Target, a BrnT family toxin from the Terrabacteria group: MLYIEELIWDERNIEHIAMHTISRDEVEEVCYSEPLVRRARNELLAVYGQTESGRYLMVFLARRGRGIYYPVTARNMVDSERKAYHRAKGR

Starting binder, a nanobody (VHH): EVQLAESGGGLVEPGGSLRLSCAASGRTEEIRRSGWGRQAPGKQRELVATISNSGSTNYVDSVKGRFTISRDNAKNTVYLQMNSLKPEDTAVYYCNAITRFSNGRSRMSWGQGTQVTVSS

In silico complex, binder last:
């Protein structure tokens, strides 16, 4: 399981993620809620989870150090991703 | 920085109850979420329950209906009421908090833990 000790936020990534109608709080809800983690292209990690309100998100993290990550972008899961997420979580 | 101190652990028979407490001190205004995790011997730490600043709660399936997380903001204290305890609940229980700093970092902190043992 990925250990996320710290997340780094700046104006750039907050604004970029907000363009997808996703808040910093929602990203953290996903990252700290026992997410499913997969490797993605460009050395990113794809982090799958649900927000407290039940939104299905995919968050892309760039590594900035041991346990330290920078959220690059986030979006809603598509249907196939939600189904795969539920199969992996046994739900 | 935030300091977390757990208390309330102990030895209890199956079916019994315990209430854990987590007192937060320091820069407690930076806390955005609080929770409890647990670690059984030889296993990885797992999340148990969380509570947000808005009061929304979440539980892992294995404790739903038996455990209740709550918060007293005046005391900066988070509680875990554990009912219908089973031997598989035996673990060190850790309080956690997610804090947000003004420099844009968010960090998860853990307390030092309190032992819960469920045995006949």
């Amino acid at each position: 399981m990925l250990y996320i000790e710290e997340l780094i936020w700046d104006e750039r990534n907050i604004e970029h993620i907000a363009m997808h109608t996703i808040s910093r709080d929602e990203v953290e809800e996903v990252c700290y809620s026992e997410p499913l983690v997969r490797r993605a292209r460009n050395e990113l990690l794809a982090v799958y989870g649900q927000t407290e309100s039940g939104r299905y998100l995919m968050v892309f993290l760039a590594r900035r150090g041991r346990g330290i990550y920078y959220p690059v972008t986030a979006r809603n899961m598509v249907d196939s991703e939600r189904k795969a997420y539920h199969r992996a979580k046994g739900r | 920085e935030v300091q977390l101190a757990e208390s309330g652990g102990g030895l209890v028979e199956p079916g019994g109850s315990l209430r854990l407490s987590c007192a937060a001190s320091g820069r407690t205004e930076e806390i955005r979420r609080s929770g409890w995790g647990r670690q059984a011997p030889g296993k990885q730490r797992e999340l148990v329950a969380t509570i947000s600043n808005s009061g929304s709660t979440n539980y892992v399936d294995s404790v739903k209906g038996r455990f209740t997380i709550s918060r007293d903001n005046a005391k900066n204290t988070v509680y875990l009421q554990m009912n219908s305890l089973k031997p598989e609940d035996t673990a060190v229980y850790y309080c956690n908090a997610i804090t947000r700093f003004s420099n844009g970092r968010s960090r998860m902190s853990w307390g030092q833990g309190t032992q819960v043992t469920v045995s006949s």

The site is largely acidic. It spans the target's Y3 to W9, partly a strand, a helical face carrying R24, D25, E28, E29 and Y32, and the loop residues S33, E34 and E52. The binder's CDR3 runs along the strand, backbone to backbone. Numbering is sequential along each chain, not by an antibody scheme. Every structure, and every gain, loss or tie below, is computed rather than measured.

## Variant 1: I98→V

If the I98→V variant were made, would it lose grip on the target?

Result: No, its predicted grip tightens greatly. Both side chains pack against target Y32 from CDR3, so the contacts do not explain the gain. Valine, one carbon smaller, may simply fit better. This becomes the running best.

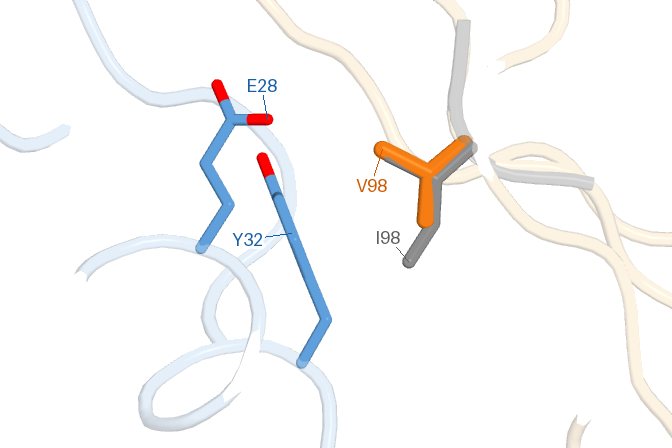
I98→V near target E28 and Y32, with the old side chain gray, the new one orange and target residues blue. Dashes in these pictures mark polar contacts in a single prediction; some don't hold up in repeat predictions, and the text doesn't count them.

## Variant 2: R107→N

Is R107→N a neutral change as far as binding goes?

Result: No, it is predicted to be very detrimental. Asparagine still rests against target E6 but cannot keep arginine's salt bridge to it. That loss probably outweighs a new hydrogen bond from binder S106 to target Y32.

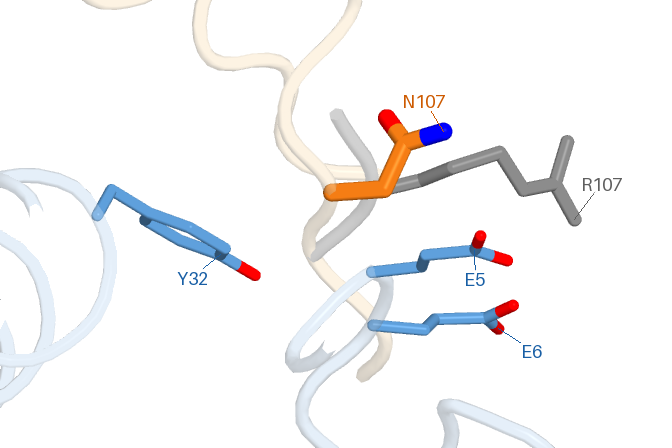
R107→N near target E5, E6 and Y32.

## Variant 3: V98→A

Will the target be bound less tightly after V98→A?

Result: Yes, far less tightly in the model. Alanine still touches target Y32, but a lone methyl group presumably leaves space unfilled. With isoleucine also inferior, valine's intermediate size seems to suit the spot.

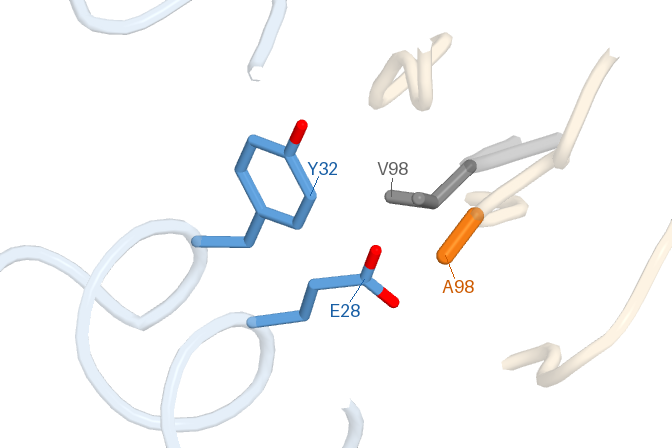
V98→A near target E28 and Y32.

## Variant 4: S106→G

Would S106→G disrupt binding to the target?

Result: Yes, predicted binding is badly disrupted, and no reliable pose emerges. This CDR3 serine hydrogen-bonds to target E28, while its backbone bonds to target L7 and Y32. Glycine removes the hydroxyl and adds flexibility, which may unsettle a link between the target's strand and helix.

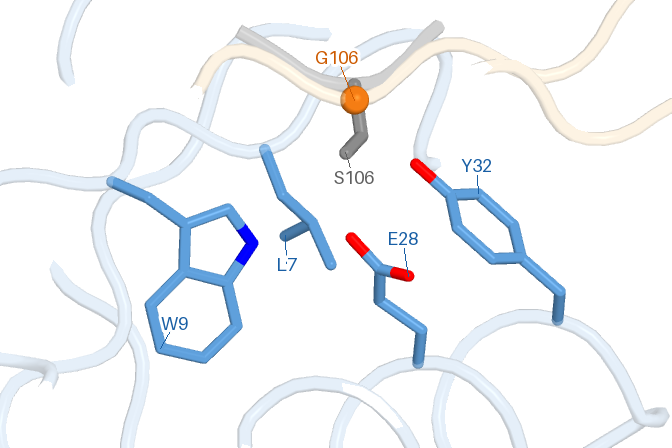
S106→G near target L7, W9, E28 and Y32.

## Variant 5: R33→N

Would the R33→N variant lose its grip?

Result: Yes, its modelled grip loosens sharply. In the running best, this CDR1 arginine forms a salt bridge with target E52. Asparagine makes no lasting contact with the target, probably because it lacks both the reach and the charge.

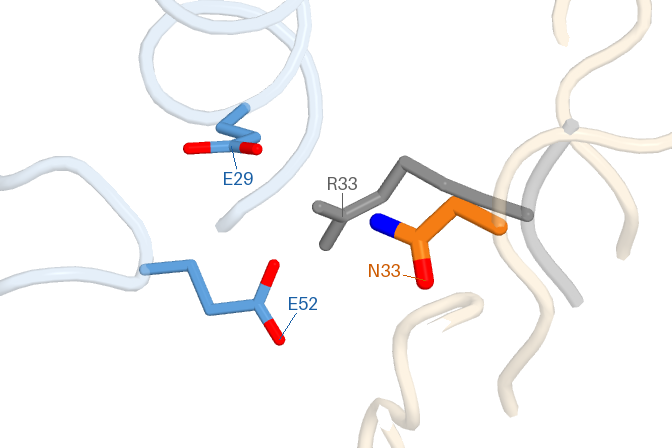
R33→N near target E29 and E52.

## Variant 6: R107→P

Is R107→P neutral for binding?

Result: No, it is computed to be highly detrimental, and the binder cannot be placed with confidence. Proline cannot form the salt bridge to target E6. Its ring may also distort the stretch of CDR3 that pairs with the target's backbone.

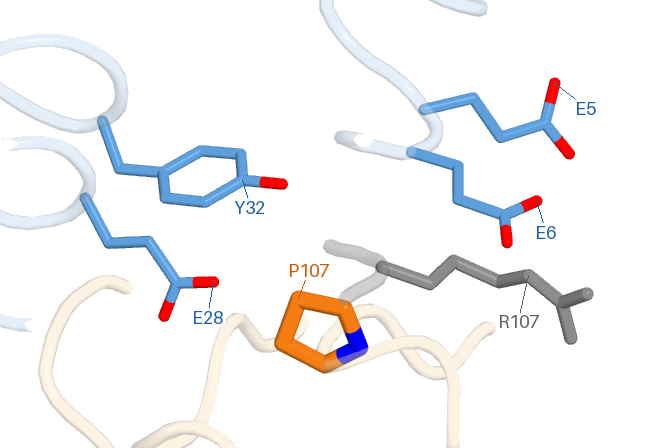
R107→P near target E5, E6, E28 and Y32.

## Variant 7: R107→E

Will the target be held less tightly after R107→E?

Result: Yes, much less tightly, by prediction. The salt bridge gives way to a negative charge beside target E6, and binder R105 stops packing against target I8. New contacts from binder Q44 and R45 to the target's N-terminus do not compensate. All three replacements remove the positive charge, suggesting that it matters here.

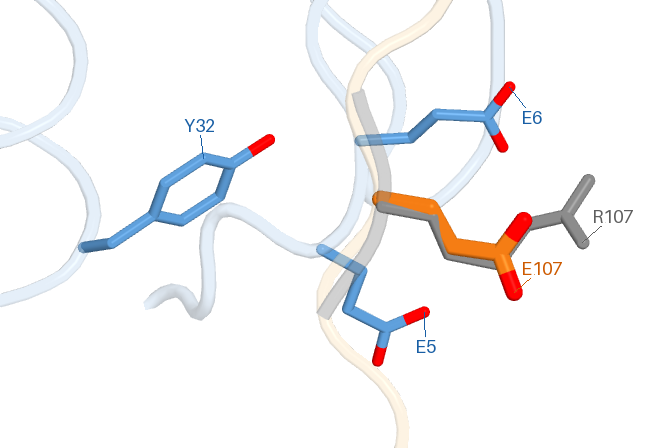
R107→E near target E5, E6 and Y32.

## Variant 8: S54→R

Would S54→R disrupt binding?

Result: No, predicted binding looks about the same. The CDR2 serine only grazes target E52, whereas arginine forms salt bridges with target E29 and E52. Exposed ion pairs may barely repay the cost of shedding water and fixing a long side chain. The running best keeps S54.

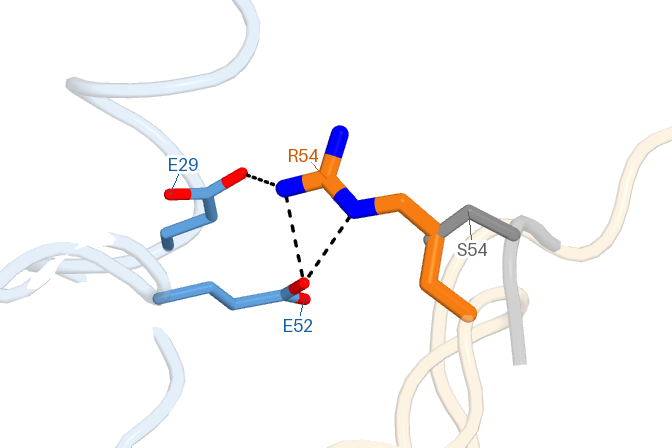
S54→R near target E29 and E52.

## Variant 9: S106→Y

If the S106→Y variant were made, would its grip weaken?

Result: Yes, its computed grip weakens greatly, leaving no dependable pose. Tyrosine keeps a hydroxyl, but at the far end of a large ring. It probably cannot fit where serine sits among target L7, E28 and Y32.

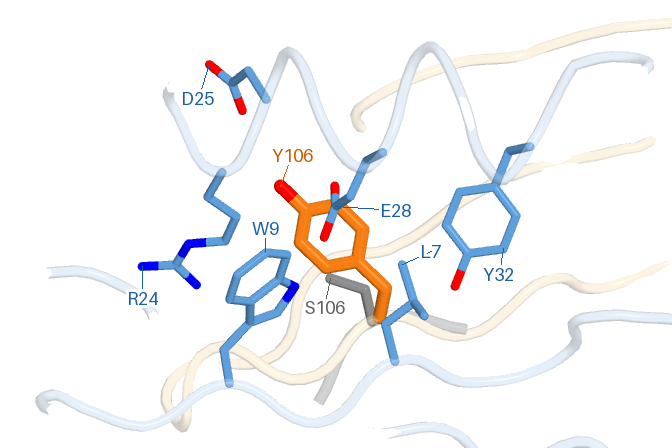
S106→Y laid onto the earlier design's pose, near target L7, W9, R24, E28 and Y32.

## Variant 10: M108→Q

Is M108→Q a neutral change for binding?

Result: No, it is predicted to be beneficial. Glutamine keeps methionine's backbone pairing with target E5 and its packing on target Y32. It also packs on target Y3 and hydrogen-bonds to the backbone of target I4, so a polar tip on a similar length is the likely advantage. Elsewhere, binder R33 and S106 gain hydrogen bonds to target Y32, and binder N58 settles against target E52. The running best is now I98→V/M108→Q.

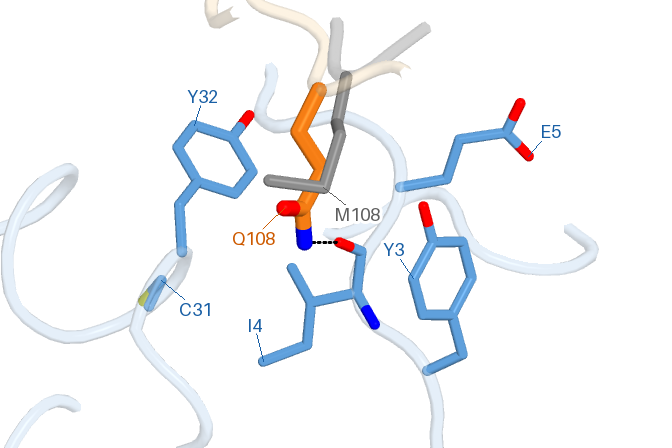
M108→Q near target Y3, I4, E5 and Y32.

## Variant 11: S106→D

Will the target be bound less tightly after S106→D?

Result: Yes, less tightly in the prediction. Aspartate keeps the backbone bonds and gains a hydrogen bond to target W9 and a salt bridge with target R24. However, it loses serine's side-chain bonds to target E28 and Y32 and puts a negative charge beside E28, which probably costs more.

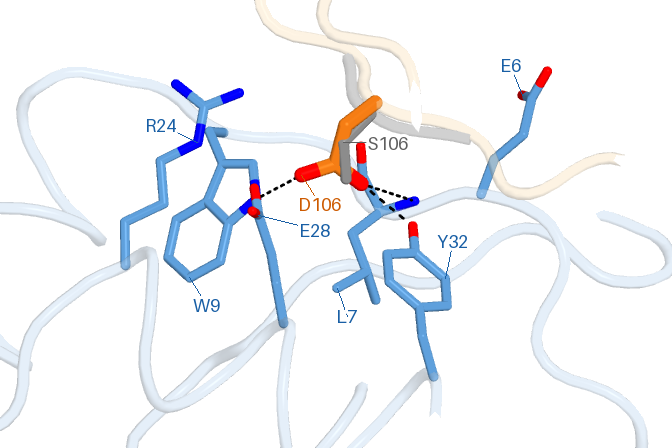
S106→D near target L7, W9, R24, E28 and Y32.

## Variant 12: R32→Y

Would R32→Y disrupt binding to the target?

Result: No, it enhances modelled binding. This CDR1 position trades a salt bridge with target D25 for a hydrogen bond to the same residue. That exchange alone does not explain the gain, though a ring may sit more stably here than a flexible arginine. The running best becomes R32→Y/I98→V/M108→Q.

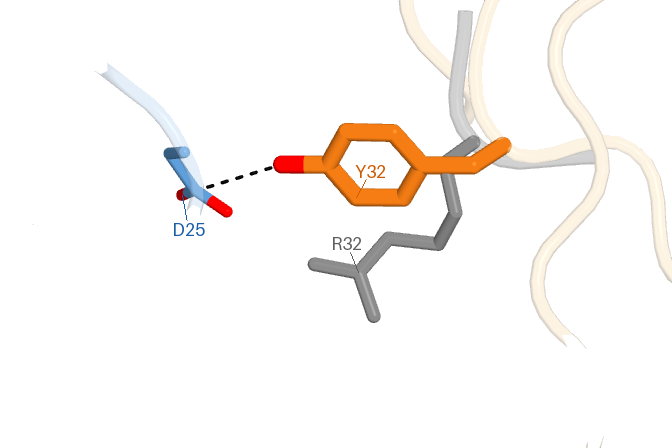
Binder R32→Y near target D25.

## Variant 13: S106→N

Would the S106→N variant lose grip on the target?

Result: Yes, its predicted grip loosens greatly. Asparagine keeps the backbone bonds and a hydrogen bond to target E28, but loses the side-chain bond to target Y32. Binder R33 also leaves its hydrogen bonds with target Y32 and S33 for a salt bridge with target E52. Since even this neutral substitute suffers, the position seems to need both serine's small size and its hydroxyl.

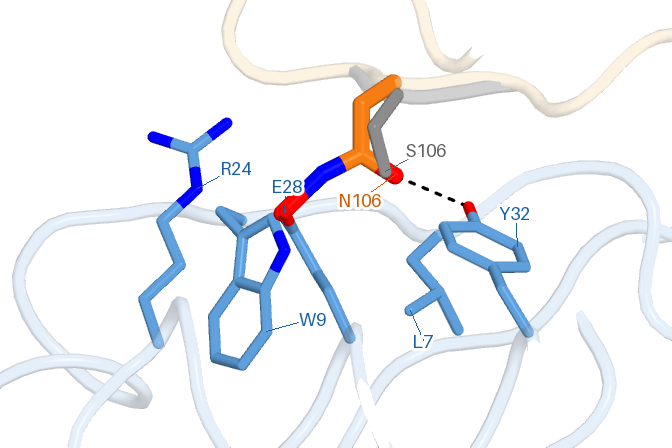
S106→N near target L7, W9, R24, E28 and Y32.

## Variant 14: Y32→F

Is Y32→F in the binder a neutral change?

Result: Yes, roughly neutral in the model. Phenylalanine loses the hydrogen bond and only brushes target D25. Tyrosine's advantage over arginine therefore probably comes from the ring, or from removing arginine, more than from that bond. The running best keeps tyrosine.

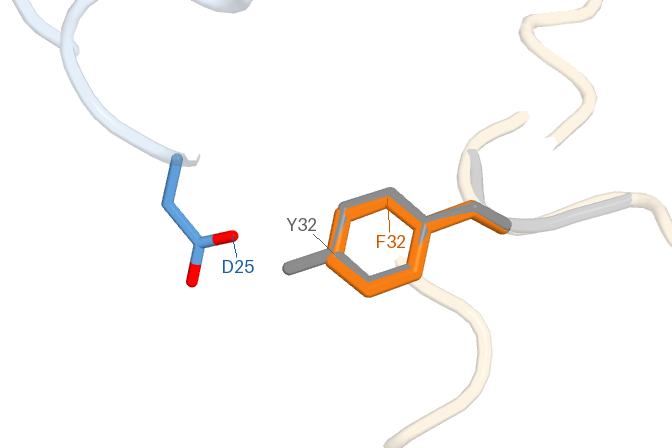
Binder Y32→F near target D25.

## Variant 15: R105→K

Will the target be bound less tightly after R105→K?

Result: No, it is predicted to be bound about as tightly. Lysine preserves this CDR3 position's salt bridge with target E6 and its packing on target I8, so either long, positive side chain appears to serve. The running best keeps R105.

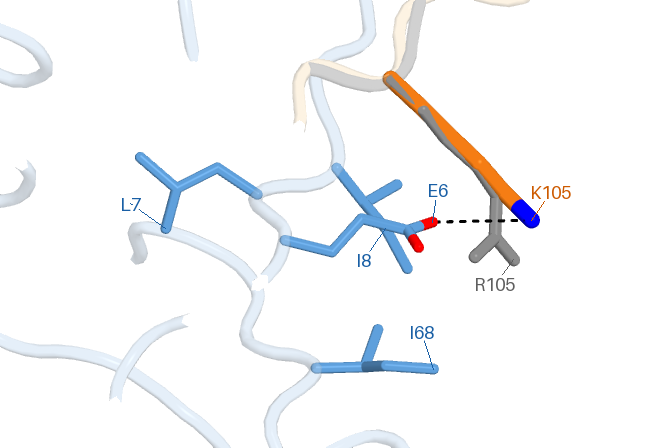
R105→K near target E6, L7, I8 and I68.

## Variant 16: Q108→R

Would Q108→R disrupt binding?

Result: Yes, computed binding is severely disrupted. Arginine keeps the pairing with target E5 and the packing on target Y32, but abandons target Y3 and I4 and bonds to Y32's backbone. Binder R33 loses its own bonds to that backbone and to target S33, turning to target E29 and E52, while binder R45 loses its salt bridge with target E34. The longer, charged side chain seems to miss glutamine's niche and upset its neighbours.

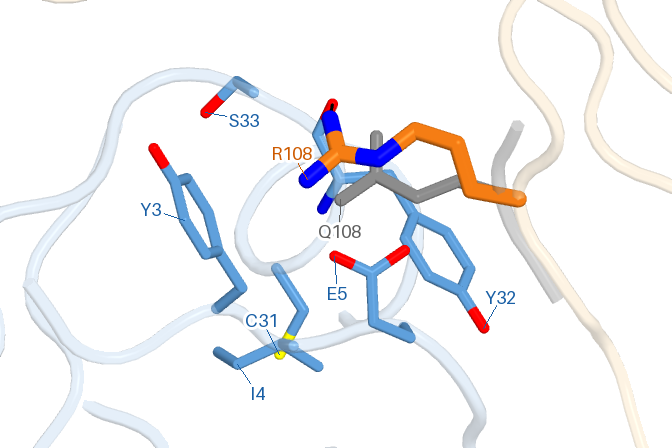
Q108→R near target Y3, I4, E5, Y32 and S33.

## What the target wants

The overall best is R32→Y/I98→V/M108→Q, with a confidently modelled interface and far better predicted binding than the start.

Final sequence: EVQLAESGGGLVEPGGSLRLSCAASGRTEEIYRSGWGRQAPGKQRELVATISNSGSTNYVDSVKGRFTISRDNAKNTVYLQMNSLKPEDTAVYYCNAVTRFSNGRSRQSWGQGTQVTVSS

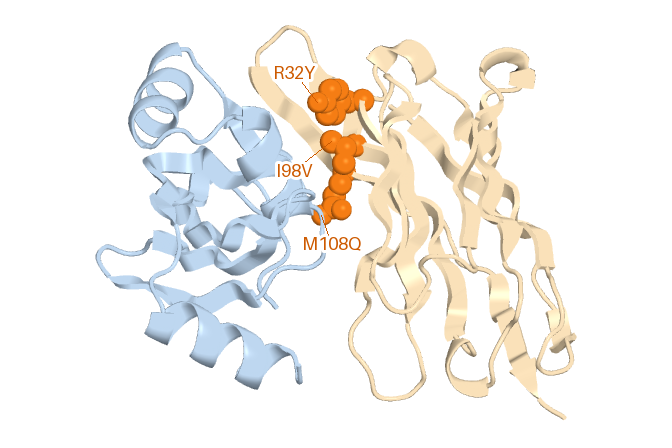
The final complex, with the target pale blue, the binder pale orange and side chains that differ from the start as orange spheres.

The predictions favor an interface carried by CDR3, with binder residues 104, 106 and 108 pairing backbones with target W9, L7 and E5. They favor serine at 106, bonding to target E28 and Y32; valine at 98, against target Y32; and glutamine at 108, reaching target Y3 and I4. Near target D25, either tyrosine or phenylalanine suits binder position 32.

Positive charge is favored in particular places: arginine at binder 107 facing target E6, and arginine at binder 33 near target Y32, S33 and E52. Arginine and lysine do equally well at 105. Binder R100 forms salt bridges with target D25 and E28, but its importance is untested.

The predictions argue against shrinking 98 to alanine, shortening 33 to asparagine, removing the charge at 107, or making 106 either larger or smaller. They also warn against adding arginine merely because the site is acidic: it brings no gain at 54, trails tyrosine at 32 and is strongly disfavored at 108.